# Nanobody edits against a DUF2508 family protein

Target, a DUF2508 family protein from Cohnella: MNHERIAELRALEADCYGVCFYMLQEEKSALQAAQAALADLYRDGEFWRLQVQERERQLFRVAVSRALKQCGQ

Starting nanobody binder (both chains are numbered sequentially): QVKLEESGGGLVQAGGSLRLSCAASGRTDNIKIMGWFRQTPGKERELVAAIVLLDDSTHYADSVKGRFTISRDNAKSTVYLQMNSLKPEDTAVYYCAAYASLNNPTYWGPGTQVTVSS

Predicted starting complex, target first:
């Protein structure tokens, strides 16, 4: 487990949750989707090779995708 | 602060088209997502379409895929919803909404009525 990567994802947690809440408008499901998105990003080898701006784009894409899955989309 | 103002709503017959616009003003430079939600009486607001401004990726509810298109004007903080092949079940108040960061609430427009008659 990479402690530097976990610390970076914790710093991004606010944006994951904010995106998921925007999409879902409900706190419990937004938290569940955000947690799933963070787990996806942590395990994504390509994410950690991205430059900072590209990481933000990928974070938003994964968070939106998980929010859609949370509501059966 | 961000202010959103929708336009383009109205009455249209089934099978018709409408184009909604949402103009954003104020501190718009850190908006990350803009999109459209709709609400019918007695129901919760539901997502219709969203565009991620960082990469222009687009996302749609299954009920509107292939019929609605979200887009934006890169020169302006304006987002559009092209609504084609309209059905009576698309009748709702349509709200523009914008996301900037967790520490800011979602910004909402006042809404515009879309009514699709048979």
């Amino acid at each position: 487990m990479n402690h530097e990567r976990i610390a970076e994802l914790r710093a991004l947690e606010a944006d994951c949750y904010g995106v998921c809440f925007y999409m879902l408008q409900e706190e419990k499901s937004a938290l569940q989707a955000a947690q799933a998105a963070l787990a996806d990003l942590y395990r994504d080898g390509e994410f950690w090779r991205l430059q900072v701006q590209e990481r933000e784009r990928q974070l938003f894409r994964v968070a939106v995708s998980r929010a859609l899955k949370q509501c059966g989309q | 602060q961000v202010k959103l103002e929708e336009s383009g709503g109205g009455l249209v017959q089934a099978g018709g088209s409408l184009r909604l616009s949402c103009a954003a003003s104020g501190r718009t430079d850190n908006i990350k997502i803009m999109g459209w939600f709709r609400q019918t009486p007695g129901k919760e607001r539901e997502l219709v379409a969203a565009i991620v401004l960082l990469d222009d990726s687009t996302h749609y509810a299954d009920s509107v895929k292939g019929r609605f298109t979200i887009s934006r004007d890169n020169a302006k903080s304006t987002v559009y919803l092209q609504m084609n092949s309209l059905k009576p079940e698309d009748t709702a108040v349509y709200y523009c909404a914008a996301y900037a960061s967790l520490n800011n609430p979602t910004y909402w427009g006042p809404g515009t009525q879309v009514t699709v008659s048979s």

All structures and binding effects here are computed predictions, not measurements.

## A50Y/L102R

Problem: Binder A50 grazes target M23, and binder L102 rests against target A14. What does A50Y/L102R do?

Solution: The variant ranks far lower, so the starting design remains the running best. No reliable pose emerges. Either larger side chain might crowd the interface, but their effects cannot be separated.

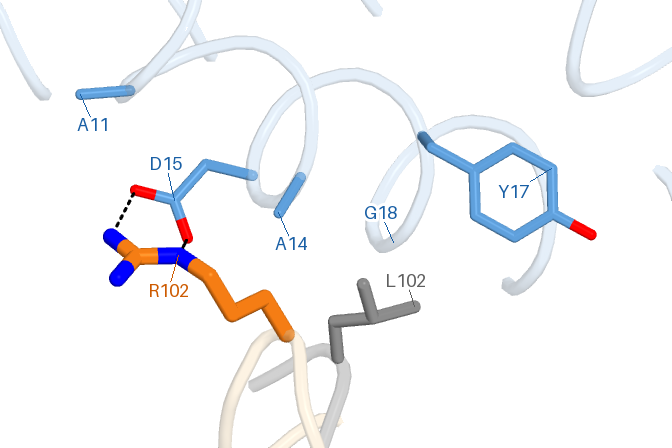
L102R near target A14 and D15, with the old side chain gray, the new one orange and target residues blue. Only one of the repeated predictions is pictured each time, with dashes for its possible hydrogen bonds; the discussion ignores those that don't recur across predictions.

## L54K/Y99W

Problem: Binder L54 contacts target E56, R57 and F60, while binder Y99 lies against target G18, V19, Y22 and F60. How does L54K/Y99W fare?

Solution: Predicted binding is greatly reduced, and both edits are dropped. The model cannot place this binder with confidence. Lysine near target R57 or a bulkier ring at binder position 99 could be responsible.

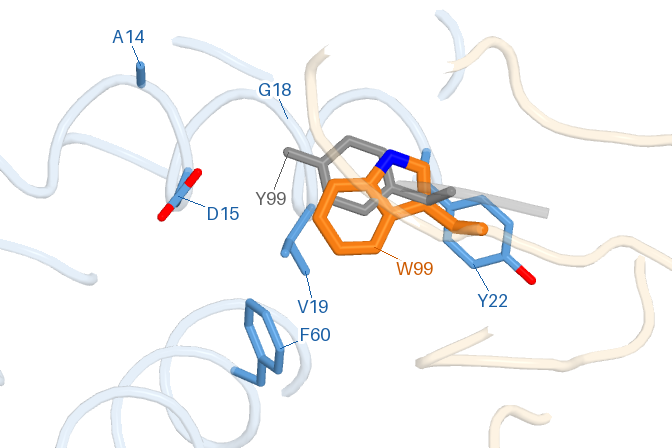
Y99W beside target G18, V19, Y22 and F60.

## T106V

Problem: Binder T106, in CDR3, leans on target Y22. What follows when T106V replaces its hydroxyl with a methyl?

Solution: Predicted binding is weaker, so threonine stays. Valine still touches Y22, while binder I33 loses target F60. The added hydrophobicity apparently earns no new partner.

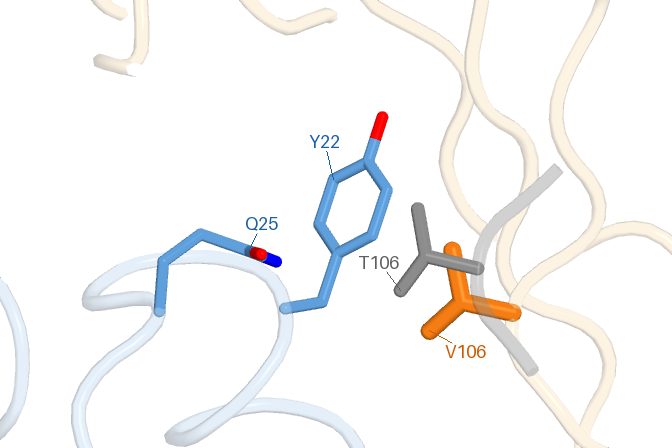
T106V with target Y22 and Q25.

## K32W/T106V

Problem: Binder K32 forms a salt bridge with target E56 and touches F60; binder T106 meets target Y22. What about K32W/T106V?

Solution: This variant ranks lower and is discarded. The F60 and Y22 contacts persist, and binder Y99 gains a hydrogen bond to target D15, but the salt bridge disappears and binder I33 and L54 lose packing. Since T106V alone also ranks lower, tryptophan's share is uncertain.

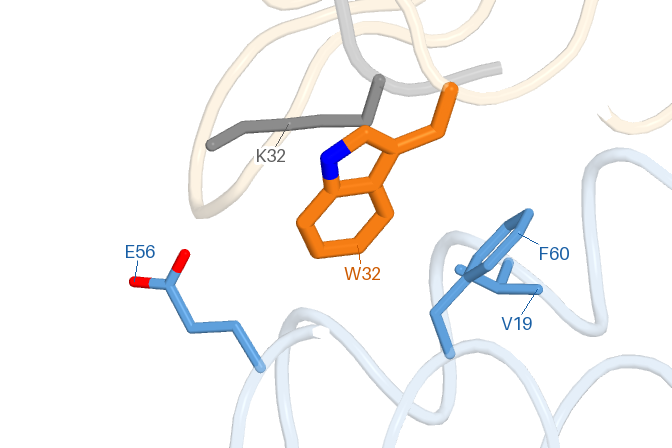
K32W near target V19, E56 and F60.

## T106I

Problem: Binder T106 contacts only Y22 on the target. How does the longer, branched side chain of T106I compare?

Solution: Predicted binding is improved, making this the running best. Isoleucine touches both target F21 and Y22, so its extra carbon probably supplies reach that valine lacks. Binder Y99 also gains a hydrogen bond to target D15, though binder L54 loses its packing against target R57.

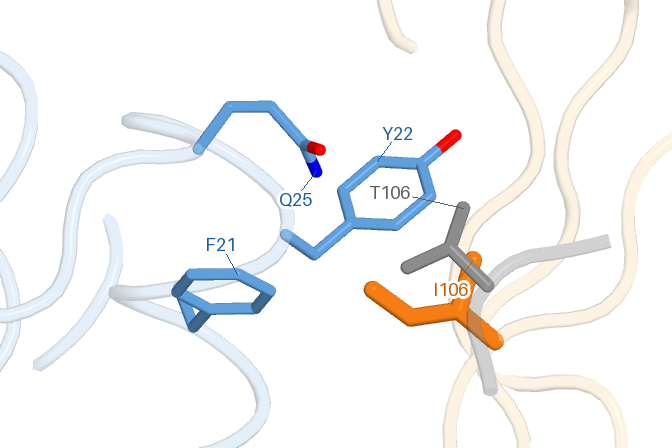
T106I with target F21, Y22 and Q25.

## D55K/S101G

Problem: Binder D55 makes a salt bridge with target R61, and binder S101 brushes target D15. What is the effect of D55K/S101G?

Solution: Predicted binding is essentially unchanged, and neither edit is kept. Lysine gives up the bridge and lies against the like-charged target R57, while glycine makes no lasting contact. Packing shifts elsewhere, and Y99's hydrogen bond is lost. These changes leave the even outcome unexplained.

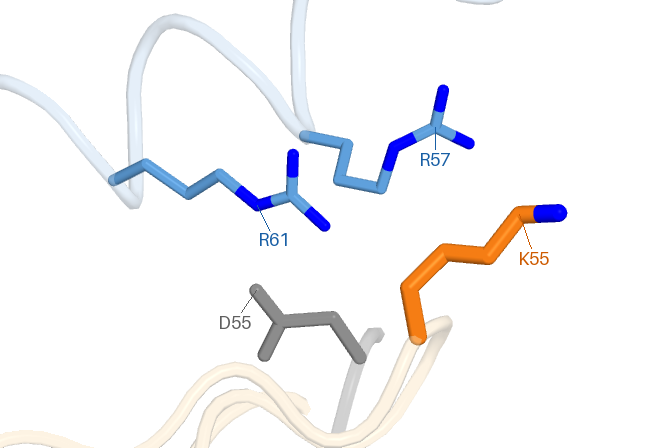
D55K near target R57 and R61.

## Y99G

Problem: Binder Y99, in CDR3, hydrogen-bonds to target D15 and covers G18, V19, Y22 and F60. What happens when Y99G removes the side chain?

Solution: The variant is less likely to bind, by the model, so tyrosine stays. Glycine only skims Y22, and binder I33 loses target V19 and F60. The ring probably both fills this hydrophobic patch and supports its neighbor.

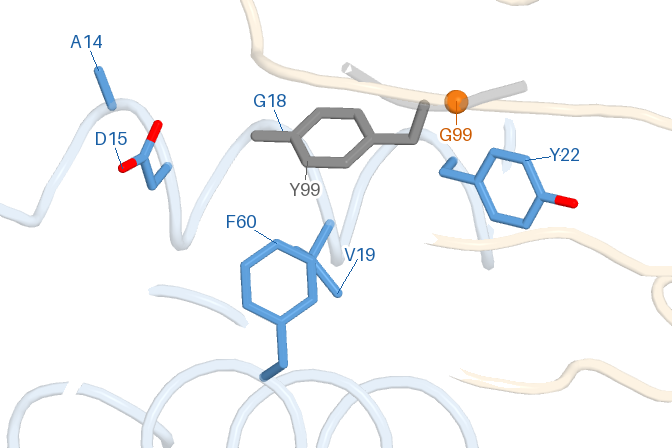
Y99G with target D15, G18, V19, Y22 and F60.

## L54Y

Problem: Binder L54, in CDR2, sits against target E56 and F60. How does L54Y perform?

Solution: The edit is predicted to be deleterious and is set aside. Tyrosine retains both contacts, adds target R57 and hydrogen-bonds to E56. Those gains do not explain the decline; leucine may simply fit more comfortably.

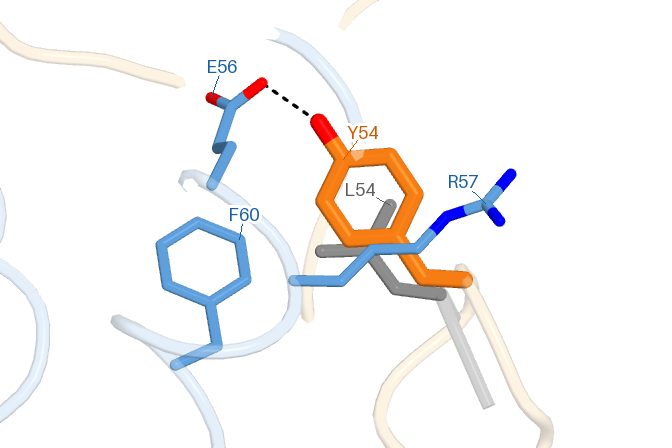
L54Y beside target E56, R57 and F60.

## S101R

Problem: Binder S101 has only glancing contact with target D15. What does the positive charge of S101R change?

Solution: The edit is predicted to be neutral, leaving the running best in place. Arginine lies along target D15 and forms salt bridges with it and E56. The cost of desolvating and ordering this flexible side chain may cancel their benefit.

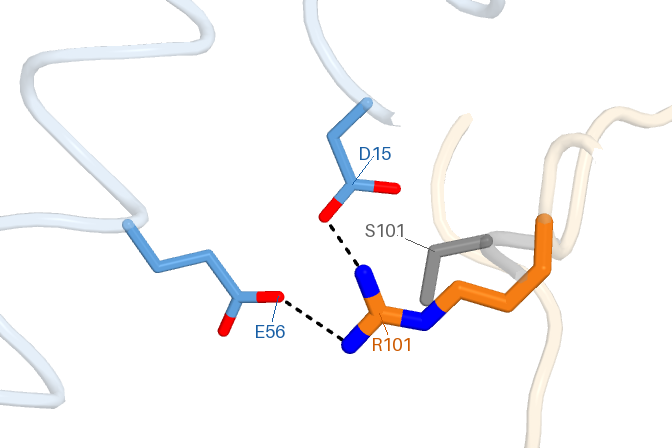
S101R with target D15 and E56.

## H59W

Problem: Binder H59, in CDR2, rests on target V64 and L68. What comes of enlarging its ring with H59W?

Solution: Predicted binding is much weaker, and histidine is retained. Tryptophan keeps L68 but trades V64 for target M23, while binder I33 and Y99 both lose target F60. The larger ring seems to disturb the central packing.

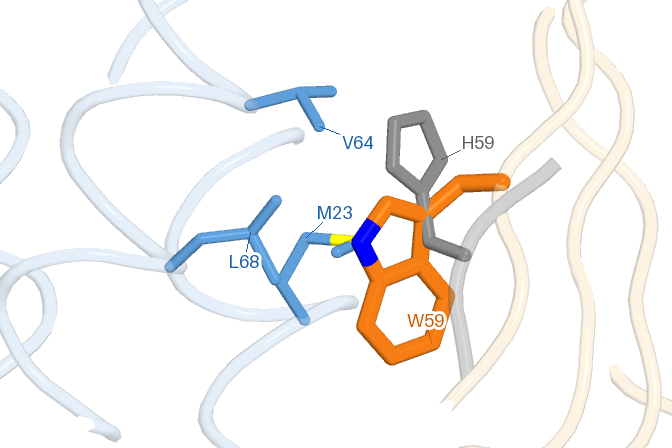
H59W near target M23, V64 and L68.

## I33Y

Problem: Binder I33, in CDR1, nestles against target V19, Y22 and F60. How does I33Y fare among them?

Solution: It ranks far lower and is not carried forward. No dependable binding pose is found. A rigid aromatic ring is probably too large for this space.

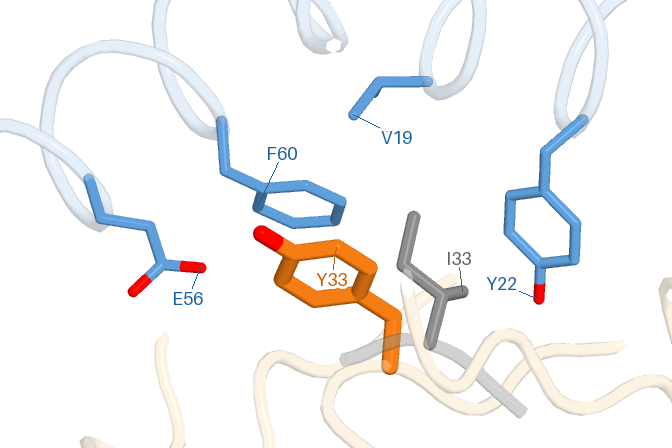
I33Y with target V19, Y22, E56 and F60.

## Y99W/S101Y

Problem: Binder Y99 bonds to target D15 and contacts G18, V19, Y22 and F60; binder S101 just reaches D15. What does Y99W/S101Y do?

Solution: Predicted binding is sharply reduced, so the running best stands. The binder's placement becomes uncertain. Both variants containing Y99W behave this way, which casts suspicion on tryptophan, although it is never tested alone.

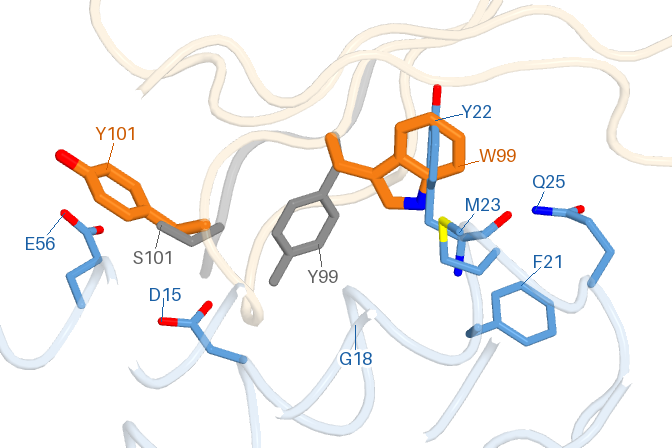
Y99W/S101Y laid onto the earlier design's pose, near target D15, G18, F21 and Y22.

## I33L/V52N

Problem: Binder I33 contacts target V19, Y22 and F60, while binder V52 grazes target V64. Where does I33L/V52N rank?

Solution: It ranks higher and becomes the running best. Leucine keeps all of isoleucine's partners, asparagine lightly touches target F60 and R61, and binder L54 regains packing against target R57. Leucine's branching may fit better, but neither edit can be credited separately.

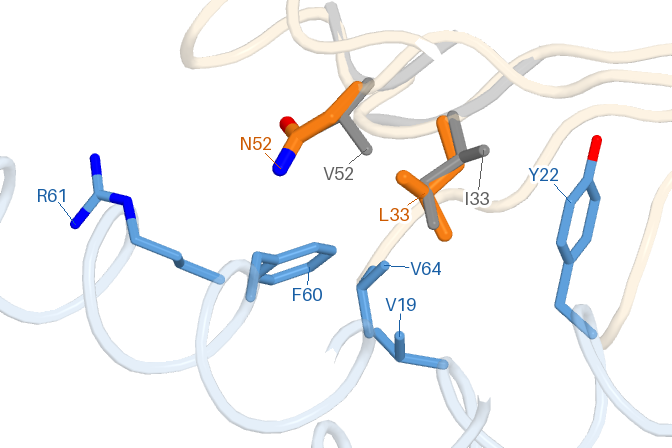
I33L/V52N with target V19, Y22, F60, R61 and V64.

## K32R/M34R

Problem: In CDR1, binder K32 touches target E56 and F60, forming a salt bridge with E56, and binder M34 skims target Y22. What results from K32R/M34R?

Solution: Predicted binding is stronger, and both edits join the running best. Each arginine keeps its predecessor's contacts, so these offer no clear explanation. Binder R32 might engage E56 with better geometry, but R34 could also contribute.

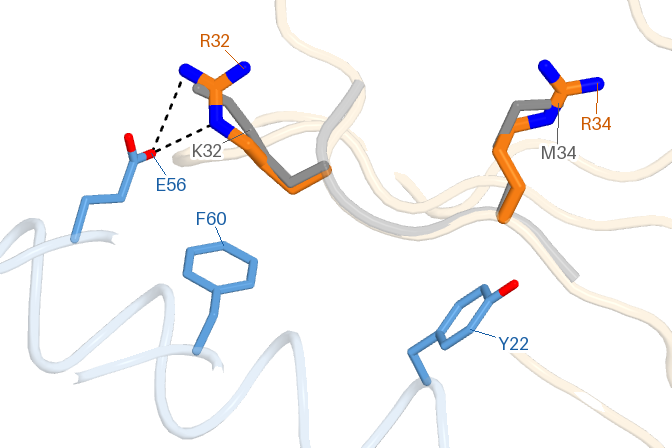
K32R/M34R near target Y22, E56 and F60.

## N103D/N104F

Problem: Binder N103 and N104, in CDR3, make no persistent contact with the target. Does N103D/N104F matter?

Solution: The variant ranks about level and is not adopted. Neither new side chain engages the target, which probably explains the indifference, although binder S101 and L102 gain contacts with target D15.

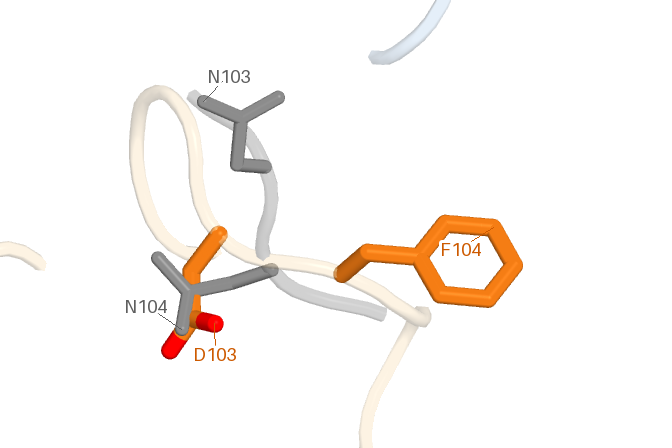
N103D/N104F, with no target residue close enough to be drawn.

## I106L

Problem: Binder I106 spans target F21 and Y22. What happens when I106L moves its branch point?

Solution: Predicted binding is reduced, so isoleucine stays. Leucine keeps Y22 but misses F21, as threonine and valine do. Shape therefore seems to matter more here than hydrophobicity alone.

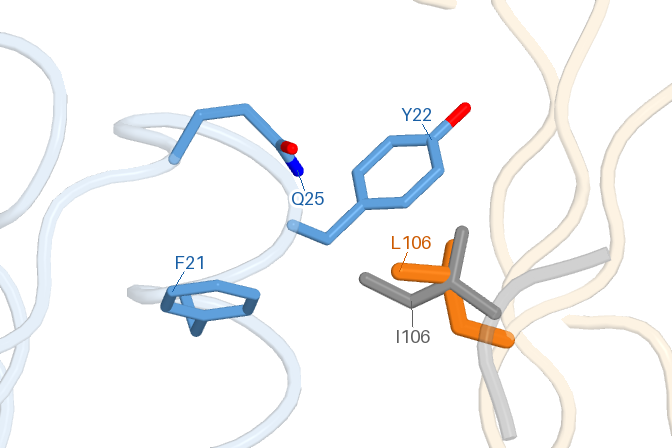
I106L with target F21, Y22 and Q25.

## I31V/N104F

Problem: Neither binder I31, in CDR1, nor binder N104 touches the target consistently. What does I31V/N104F bring?

Solution: Predicted binding is about the same, and the running best holds. Valine stays clear of the target, while phenylalanine now meets target Y17. That peripheral contact appears to add little.

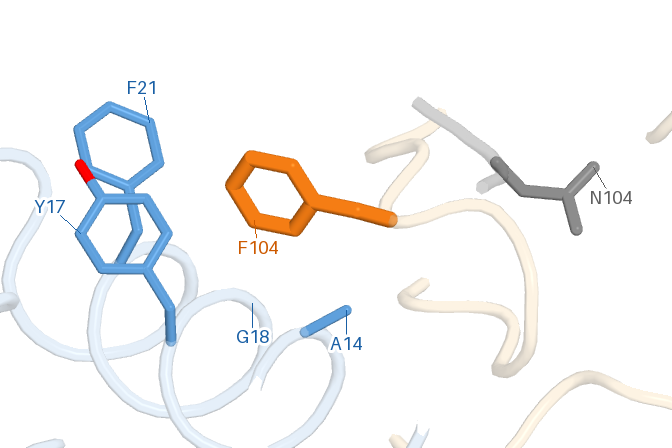
N104F near target A14, Y17, G18 and F21.

## R32N/L54Q

Problem: Binder R32 and L54 both contact target E56 and F60. R32 makes the E56 salt bridge, while L54 meets target R57 through packing and a backbone hydrogen bond. How does R32N/L54Q compare?

Solution: The variant is far less likely to bind, by the model, and is discarded. Asparagine touches only F60 and glutamine only R57, with the bridge and backbone bond gone. Binder L33 loses target V19 and F60, and binder Y99 its bond to target D15. Removing charge and hydrophobic packing together probably loosens the whole patch.

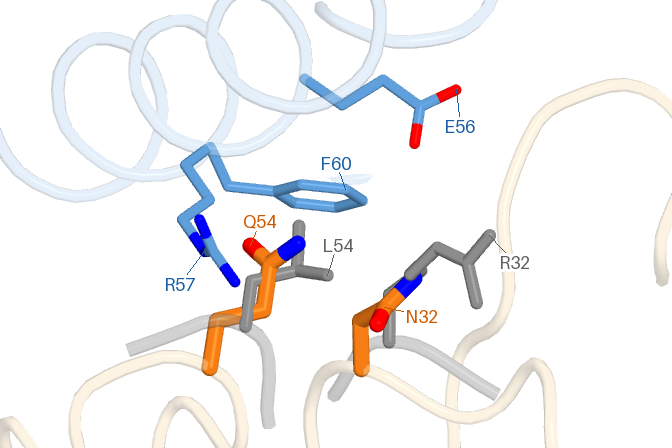
R32N/L54Q with target E56, R57 and F60.

## What this target wants from a binder

The best design overall carries K32R/I33L/M34R/V52N/T106I and ranks far higher than the start, with a confidently predicted interface.

Final sequence: QVKLEESGGGLVQAGGSLRLSCAASGRTDNIRLRGWFRQTPGKERELVAAINLLDDSTHYADSVKGRFTISRDNAKSTVYLQMNSLKPEDTAVYYCAAYASLNNPIYWGPGTQVTVSS

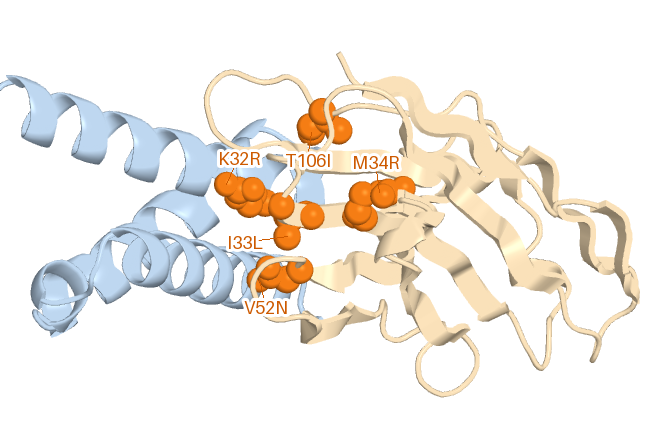
The final complex, with the target pale blue, the binder pale orange and side chains that differ from the start as orange spheres.

The predictions favor close packing on target V19, Y22 and F60, supplied by a medium aliphatic residue at binder position 33 and tyrosine at 99, whose hydroxyl can bond to target D15. Binder G35 and A97 hold target Y22 through backbone hydrogen bonds, while framework F37, L47 and W108 cover target Y22, M23 and Q25.

Around this core, the model prefers isoleucine at binder position 106 to reach target F21, a positive residue at 32 facing target E56, leucine at 54 against target E56, R57 and F60, and histidine at 59 against target V64 and L68.

The predictions argue against larger rings at binder positions 33, 54, 59 and probably 99, and against stripping the side chain from 99. Extra contacts from positions 101 and 104, even salt bridges, bring no clear predicted gain.